Designing a minibinder against Death on curing protein

The surface that the binder covered on the bacterial Death on curing protein was mostly helical, with leucine, valine, isoleucine and methionine side chains lying among polar and charged ones. The binder, 63 residues long, laid two helices against it. All structures and binding effects described here came from computation, and none was measured.

Target sequence: MTKLSKEQILTLHSMVIKQSAGLDGVRDNGLLDMALHAPFQTFESTELYPSIQNKAARLSFSIISNHPFIDGNKRIGILAMLVFMDVNQLEVNCSNQDIIELGLGAASGKYNTDFIIDWIIAHSGE

Starting binder: MSEEDKVEIAKELRPLLKQILEDEARAAGLGPLSDEIMAAINALAEKFTPRVSRIFVTVVELN

This is the structural model for those sequences.
């Protein structure tokens, strides 16, 4: 399984901010570390998010919900999810409007990890 | 976003994708990376760069 390191996530975030209005930087490094670890959490030696799709969904949810960056949390959360899936050879086929609605629902608290998992499955392989 | 901006994004993404693939190869126990493995990683990074660039552009243009 191909993983994204903290350094790689920070590089992607800086690239996002360069292309948009906003302040670069990490607001809360502890919340960032928690968000990046959440996809790999175990309970009683069992992964809570065993599949690539499960991990990708938890990654986006945790970045967006933890709000670890000063700006661009929604965009980097969705970007990290899609890049993680792509480097693991899982394609997501959806419209820009589908991505916008996913990002807004996750940022508003309407969509949890389970919803995002179902969204990924529904848009995979088409 | 301009075509010049997309070219610069791809130039920044390519070394990042190489690093991601090198990290995965080392985690799989393939280090130190041979010339043959590095050539395969470079080929994969080139393959991924256009797809990841399109993903990046799509996400950045969300508003």
């Amino acid at each position: 399984m191909t993983k994204l390191s903290k350094e790689q996530i920070l590089t992607l975030h800086s690239m996002v901010i360069k292309q948009s209005a906003g302040l670069d930087g990490v607001r809360d490094n502890g919340l960032l570390d928690m968000a990046l670890h959440a996809p790999f959490q175990t309970f009683e030696s069992t992964e809570l998010y065993p599949s690539i799709q499960n991990k990708a969904a938890r990654l986006s949810f945790s970045i967006i919900s933890n709000h670890p960056f000063i700006d661009g949390n929604k965009r980097i959360g969705i970007l990290a999810m899609l890049v993680f899936m792509d480097v693991n050879q899982l394609e997501v086929n959806c419209s820009n409007q589908d991505i916008i609605e996913l990002g807004l629902g996750a940022a508003s608290g309407k969509y949890n990890t389970d919803f995002i998992i179902d969204w990924i499955i529904a848009h995979s392989g088409e | 976003m301009s075509e010049e901006d997309k070219v610069e994004i791809a130039k920044e993404l390519r070394p990042l994708l190489k690093q991601i693939l090198e990290d995965e190869a080392r985690a799989a126990g393939l280090g130190p990376l041979s010339d043959e493995i590095m050539a395969a990683i470079n080929a994969l990074a080139e393959k991924f760069t256009p797809r990841v660039s399109r993903i990046f552009v799509t996400v950045v243009e969300l508003n």

Each trial mutated the incumbent, the best design up to that point. Residues belong to the binder unless identified as the target's.

Trial 1. D to Y at position 23 and F to Y at position 56 were predicted to diminish binding greatly. D23 had hydrogen-bonded to target Q8, and F56 had nestled against target M15, V16, Q19 and L79. The variant could not be placed reliably. A hydroxyl may be costly in that mostly nonpolar patch, but either mutation could have been responsible.

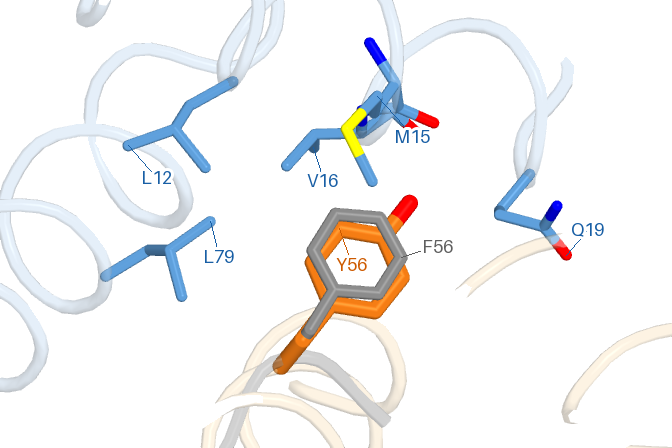
F to Y at position 56 near target L12, M15, V16, Q19 and L79, with the old side chain gray, the new one orange and target residues blue. Here and below, any dashes link polar atoms that lie close in one sampled model; the text follows the consensus of the predictions, so the two can differ.

Trial 2. F to D at position 48 gave a large predicted loss and no dependable bound model. F48 had only grazed target D86, V87 and Q89, so lost contacts explain little. Aspartate may have repelled target D86 or unsettled the binder's own packing.

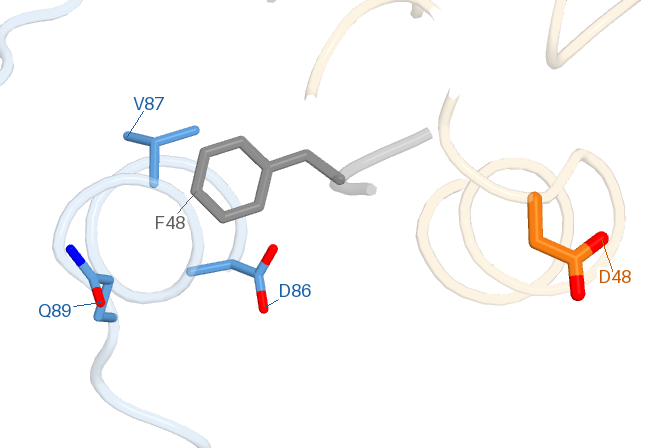
F to D at position 48, overlaid on the earlier pose near target D86, V87 and Q89.

Trial 3. Q to Y at position 19 with I to K at position 55 brought a steep predicted loss. Q19 had hydrogen-bonded to target Q8, while I55 had rested on target L82 and D86. The new arrangement was uncertain; burying a charge against leucine may have cost more than the nearby aspartate could repay.

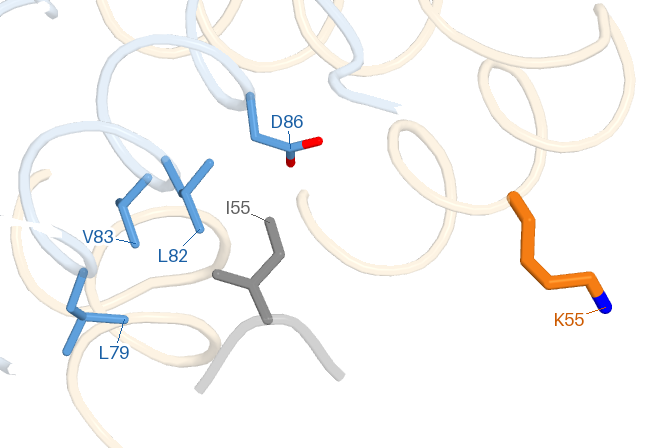
I to K at position 55, overlaid on the earlier pose near target L82 and D86.

Trial 4. Q to T at position 19 and F to E at position 56 were predicted to diminish binding sharply. No credible complex emerged. Threonine may have been too short to reach target Q8, and glutamate probably suited the greasy patch around target V16 and L79 poorly.

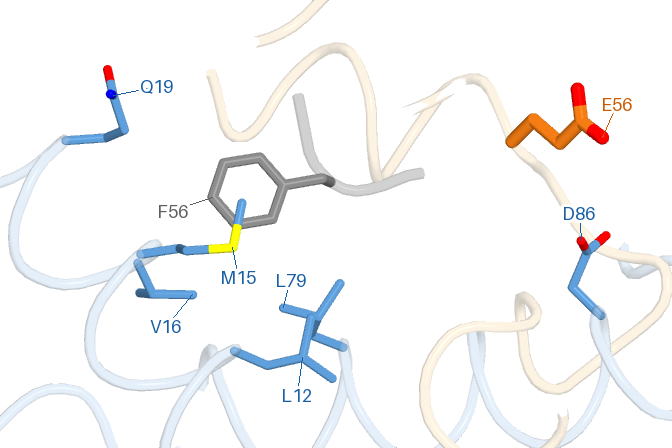
F to E at position 56, overlaid on the earlier pose near target M15, V16 and L79.

Trial 5. I to W at position 9 and I to Q at position 20 produced a large predicted loss, leaving the binder's placement unresolved. I9 had skimmed target M15 and Q19, and I20 had leaned on target L4 and Q8. Bulk at the first site or polarity at the second could explain it.

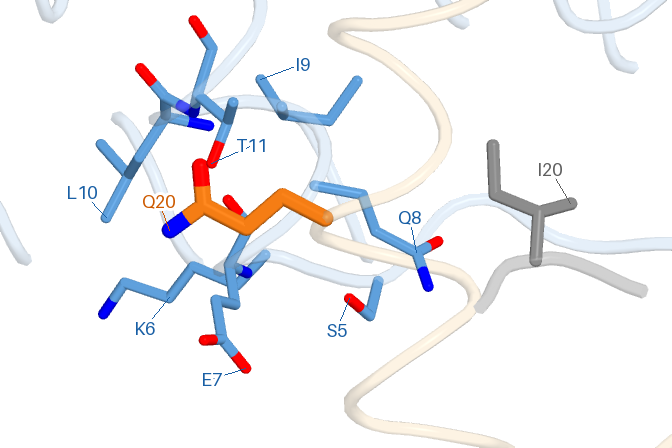
I to Q at position 20, overlaid on the earlier pose near target Q8 and T11.

Trial 6. With R to L at position 51 and L to E at position 62, the predicted loss was severe and the geometry unreliable. Leucine could not replace R51's salt bridges to target D86 and E91, and glutamate put a charge where L62 had met the nonpolar target I99 and I100.

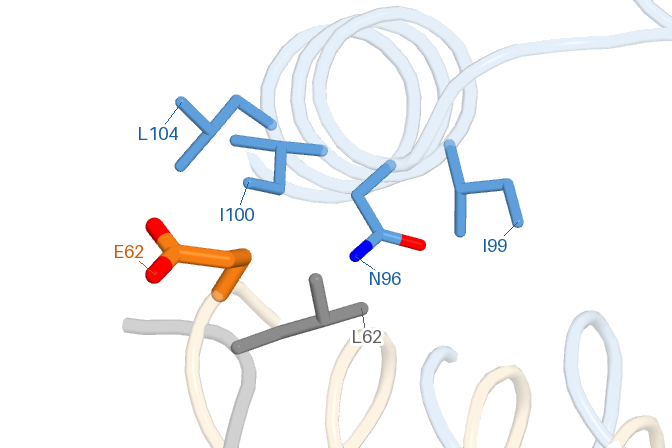
L to E at position 62 beside target N96, I99 and I100.

Trial 7. V to M at position 59 and V to Y at position 60 were predicted to diminish binding. M59 still met target R75 but traded target L79 for I78 and I99, while Y60 kept target Q19 and lost target V16. Elsewhere F48 and I20 gained contacts, but Q19's hydrogen bond to target Q8 disappeared. The larger side chains may have shifted the helices.

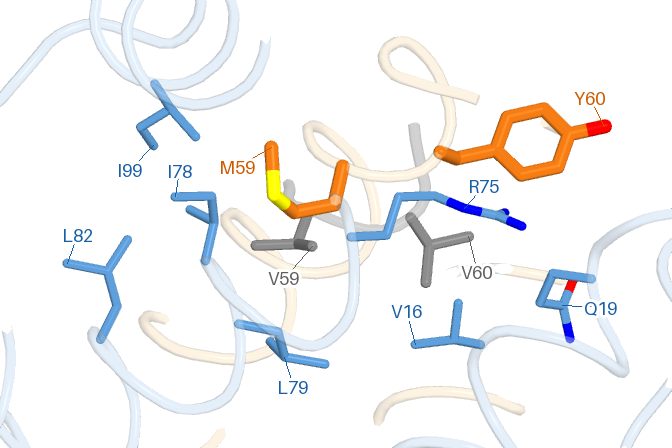
V to M at position 59 and V to Y at position 60 among target V16, Q19, R75, I78 and I99.

Trial 8. T to I at position 58 plus N to V at position 63 led to a large predicted loss, with no trustworthy placement. T58 had merely brushed target N96 and I99, and N63 target R75. Such faint contacts did not explain the result.

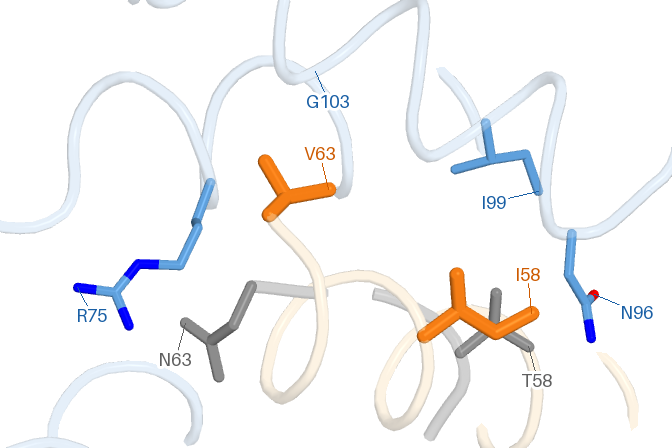
T to I at position 58 and N to V at position 63 near target R75, N96 and I99.

Trial 9. I to N at position 20 and F to S at position 56 were predicted to diminish binding greatly. Polar groups replaced the hydrophobic ones that had covered target L4 and the patch around target V16. The complex could not be modelled with confidence, plausibly because each helix had lost an anchor.

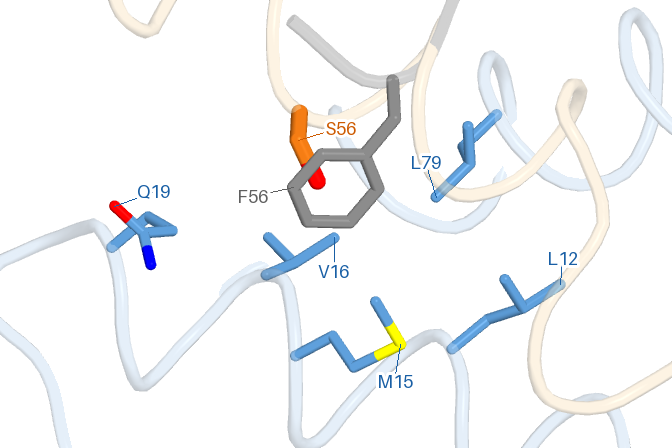
F to S at position 56, overlaid on the earlier pose near target M15, V16 and L79.

Trial 10. I to Q at position 9 with V to I at position 59 meant a heavy predicted loss and an uncertain binding mode. I9 had hardly engaged the target, whereas V59 had sat against target R75 and L79. Glutamine may have disturbed the binder's fold, or isoleucine may have fitted badly; the contacts did not distinguish these.

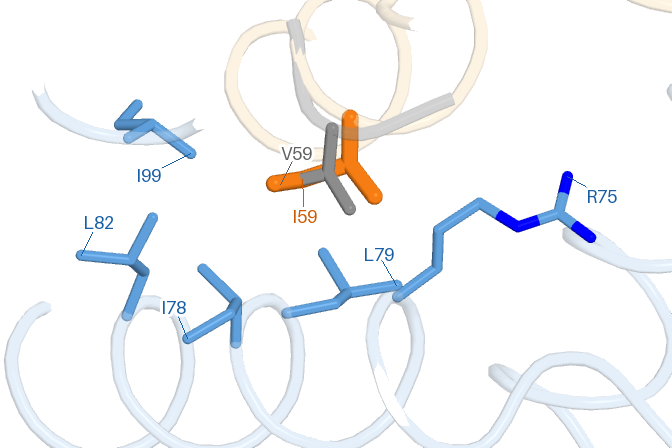
V to I at position 59 among target R75, I78, L79 and I99.

Trial 11. R to N at position 51 and N to W at position 63 left predicted binding about the same. N51 hydrogen-bonded to target D86, but the salt bridges were gone. W63 spread across target K74, R75, I78, I99, I100 and G103, perhaps compensating. The starting design remained the incumbent.

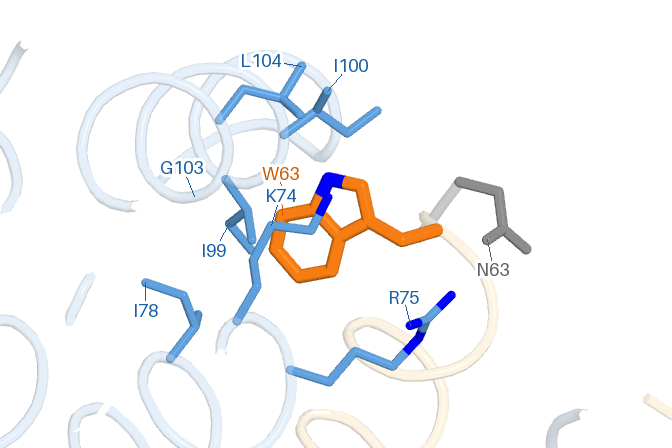
N to W at position 63 among target K74, R75, I78, I99, I100 and G103.

Trial 12. I to V at position 9 and L to M at position 62 were predicted to boost binding, and both were carried forward. V9 settled against target Q19. M62 kept target I99 and I100 and, probably helped by its flexibility, also reached target K74, R75 and I78. T58 gained a hydrogen bond to target N96. Neither mutation was tested alone.

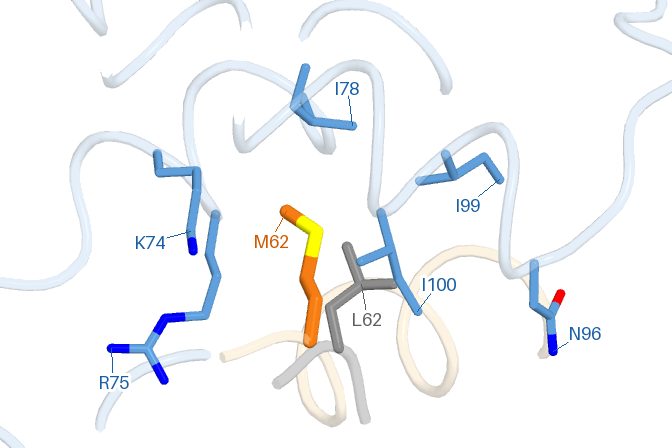
L to M at position 62 among target K74, R75, I78, I99 and I100.

Trial 13. V to L at position 59 yielded a predicted gain and a new incumbent. L59 retained target L79, added target I78 and I99, and made a backbone hydrogen bond with target R75. Leucine branches farther from the backbone than valine or isoleucine, which may have suited both helix and pocket. V52 also reached target V83, although E12 lost its salt bridge to target K18.

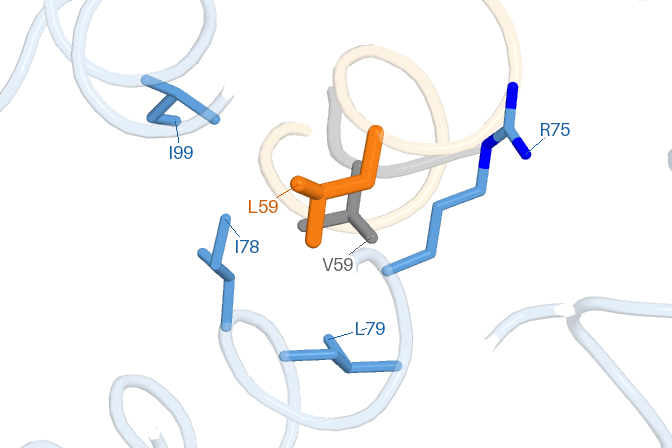
V to L at position 59 among target R75, I78, L79 and I99.

Trial 14. E to G at position 24 and E to D at position 46 were predicted to boost binding, and both joined the incumbent. E24 had touched target M1 and T2, hydrogen-bonding to the former's backbone; glycine gave up nearly all of this. Position 46 had no steady partner before or after. L21 newly met target V87, but the contacts offered no clear explanation.

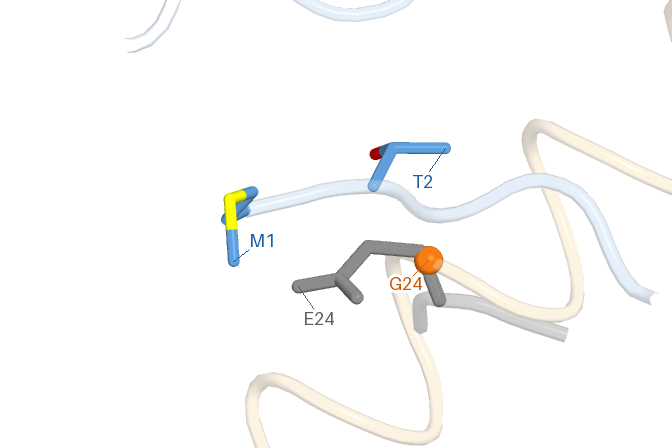
E to G at position 24 beside target M1 and T2.

Trial 15. M to R at position 1 with I to M at position 20 resulted in a predicted loss. M20 kept isoleucine's partners and added target V83, but R1 and V9 drew away from target Q19, and L59 no longer packed against target R75. These losses may have outweighed the extra reach.

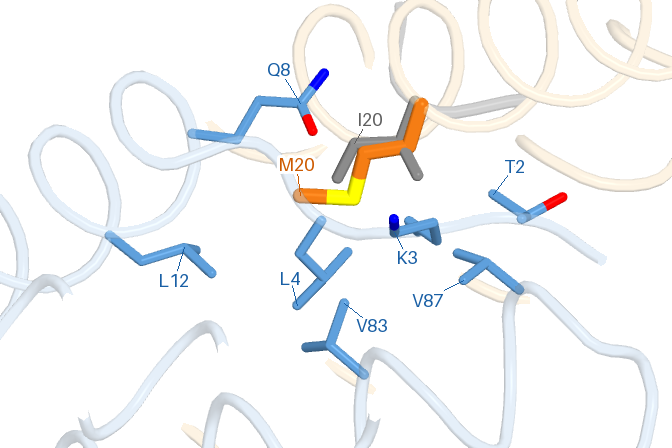
I to M at position 20 among target L4, Q8, V83 and V87.

Trial 16. M to S at position 1 and L to F at position 13 were predicted to diminish binding. F13 kept target M15 and added target L12, but S1 and V9 lost hold of target Q19, and Q19's hydrogen bond to target Q8 broke. As in trial 15, replacing M1 may have mattered, and the return of E12's salt bridge did not compensate.

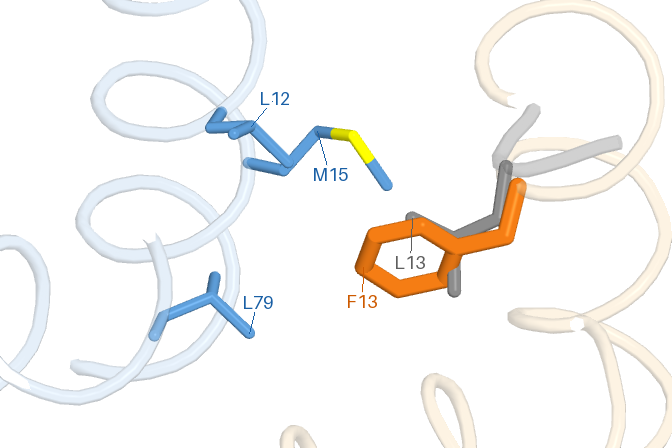
L to F at position 13 near target L12, M15 and L79.

Trial 17. For L to Q at position 59 with N to W at position 63, the predicted loss was large, and no convincing complex formed. L59 had lain among target I78, L79 and I99, and N63 had hydrogen-bonded to target R75. Because W63 was tolerated in trial 11, burying glutamine's amide was the likelier problem, though tryptophan's neighbors had since changed.

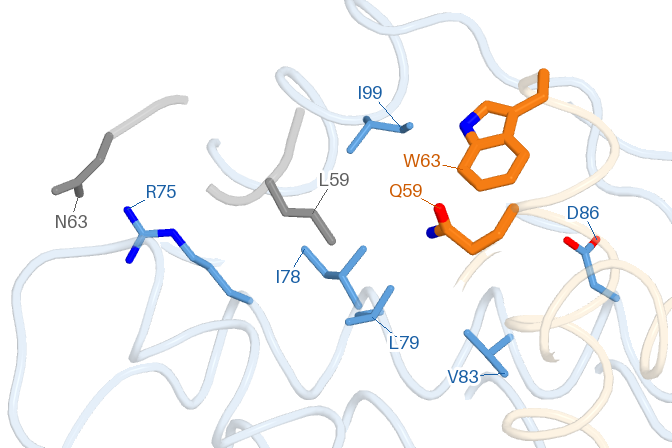
L to Q at position 59 and N to W at position 63, overlaid on the earlier pose near target R75, I78, L79 and I99.

Trial 18. E to L at position 12 made little difference to predicted binding and was not kept. Both side chains lay against target M15, suggesting that this contact did not depend on charge.

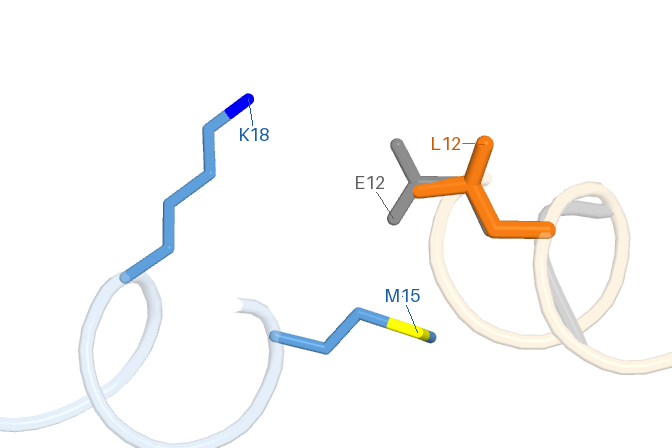
E to L at position 12 beside target M15 and K18.

The best design was the incumbent from trial 14, a large predicted gain over the start. It carried V9, G24, D46, L59 and M62.

Final binder: MSEEDKVEVAKELRPLLKQILEDGARAAGLGPLSDEIMAAINALADKFTPRVSRIFVTLVEMN

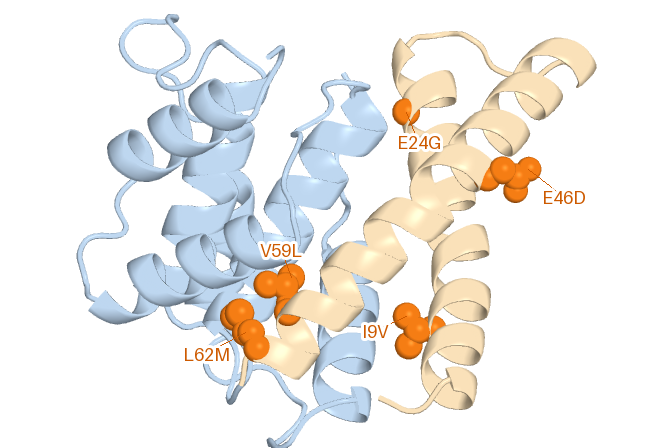
The final complex, with the target pale blue, the binder pale orange and side chains that differ from the start as orange spheres.

Against this target, the predictions favored a hydrophobic face of well-matched shape. Leucine at position 59, against target I78, L79 and I99, had the clearest support, and position 48 strongly preferred phenylalanine to aspartate. Paired mutations pointed less directly to an aromatic F56 by target M15 and V16, aliphatic I55 and I20 by target L82 and L4, a flexible M62 by target I100, and nonpolar M1 and V9 by target Q19.

Around that face, the favored design kept polar partners: Q19 and D23 for target Q8, a positive R51 for target D86, and R54 and T58 for target N96. The predictions argued against putting charged or polar groups at the hydrophobic positions, and against adding bulk simply to touch more of the target.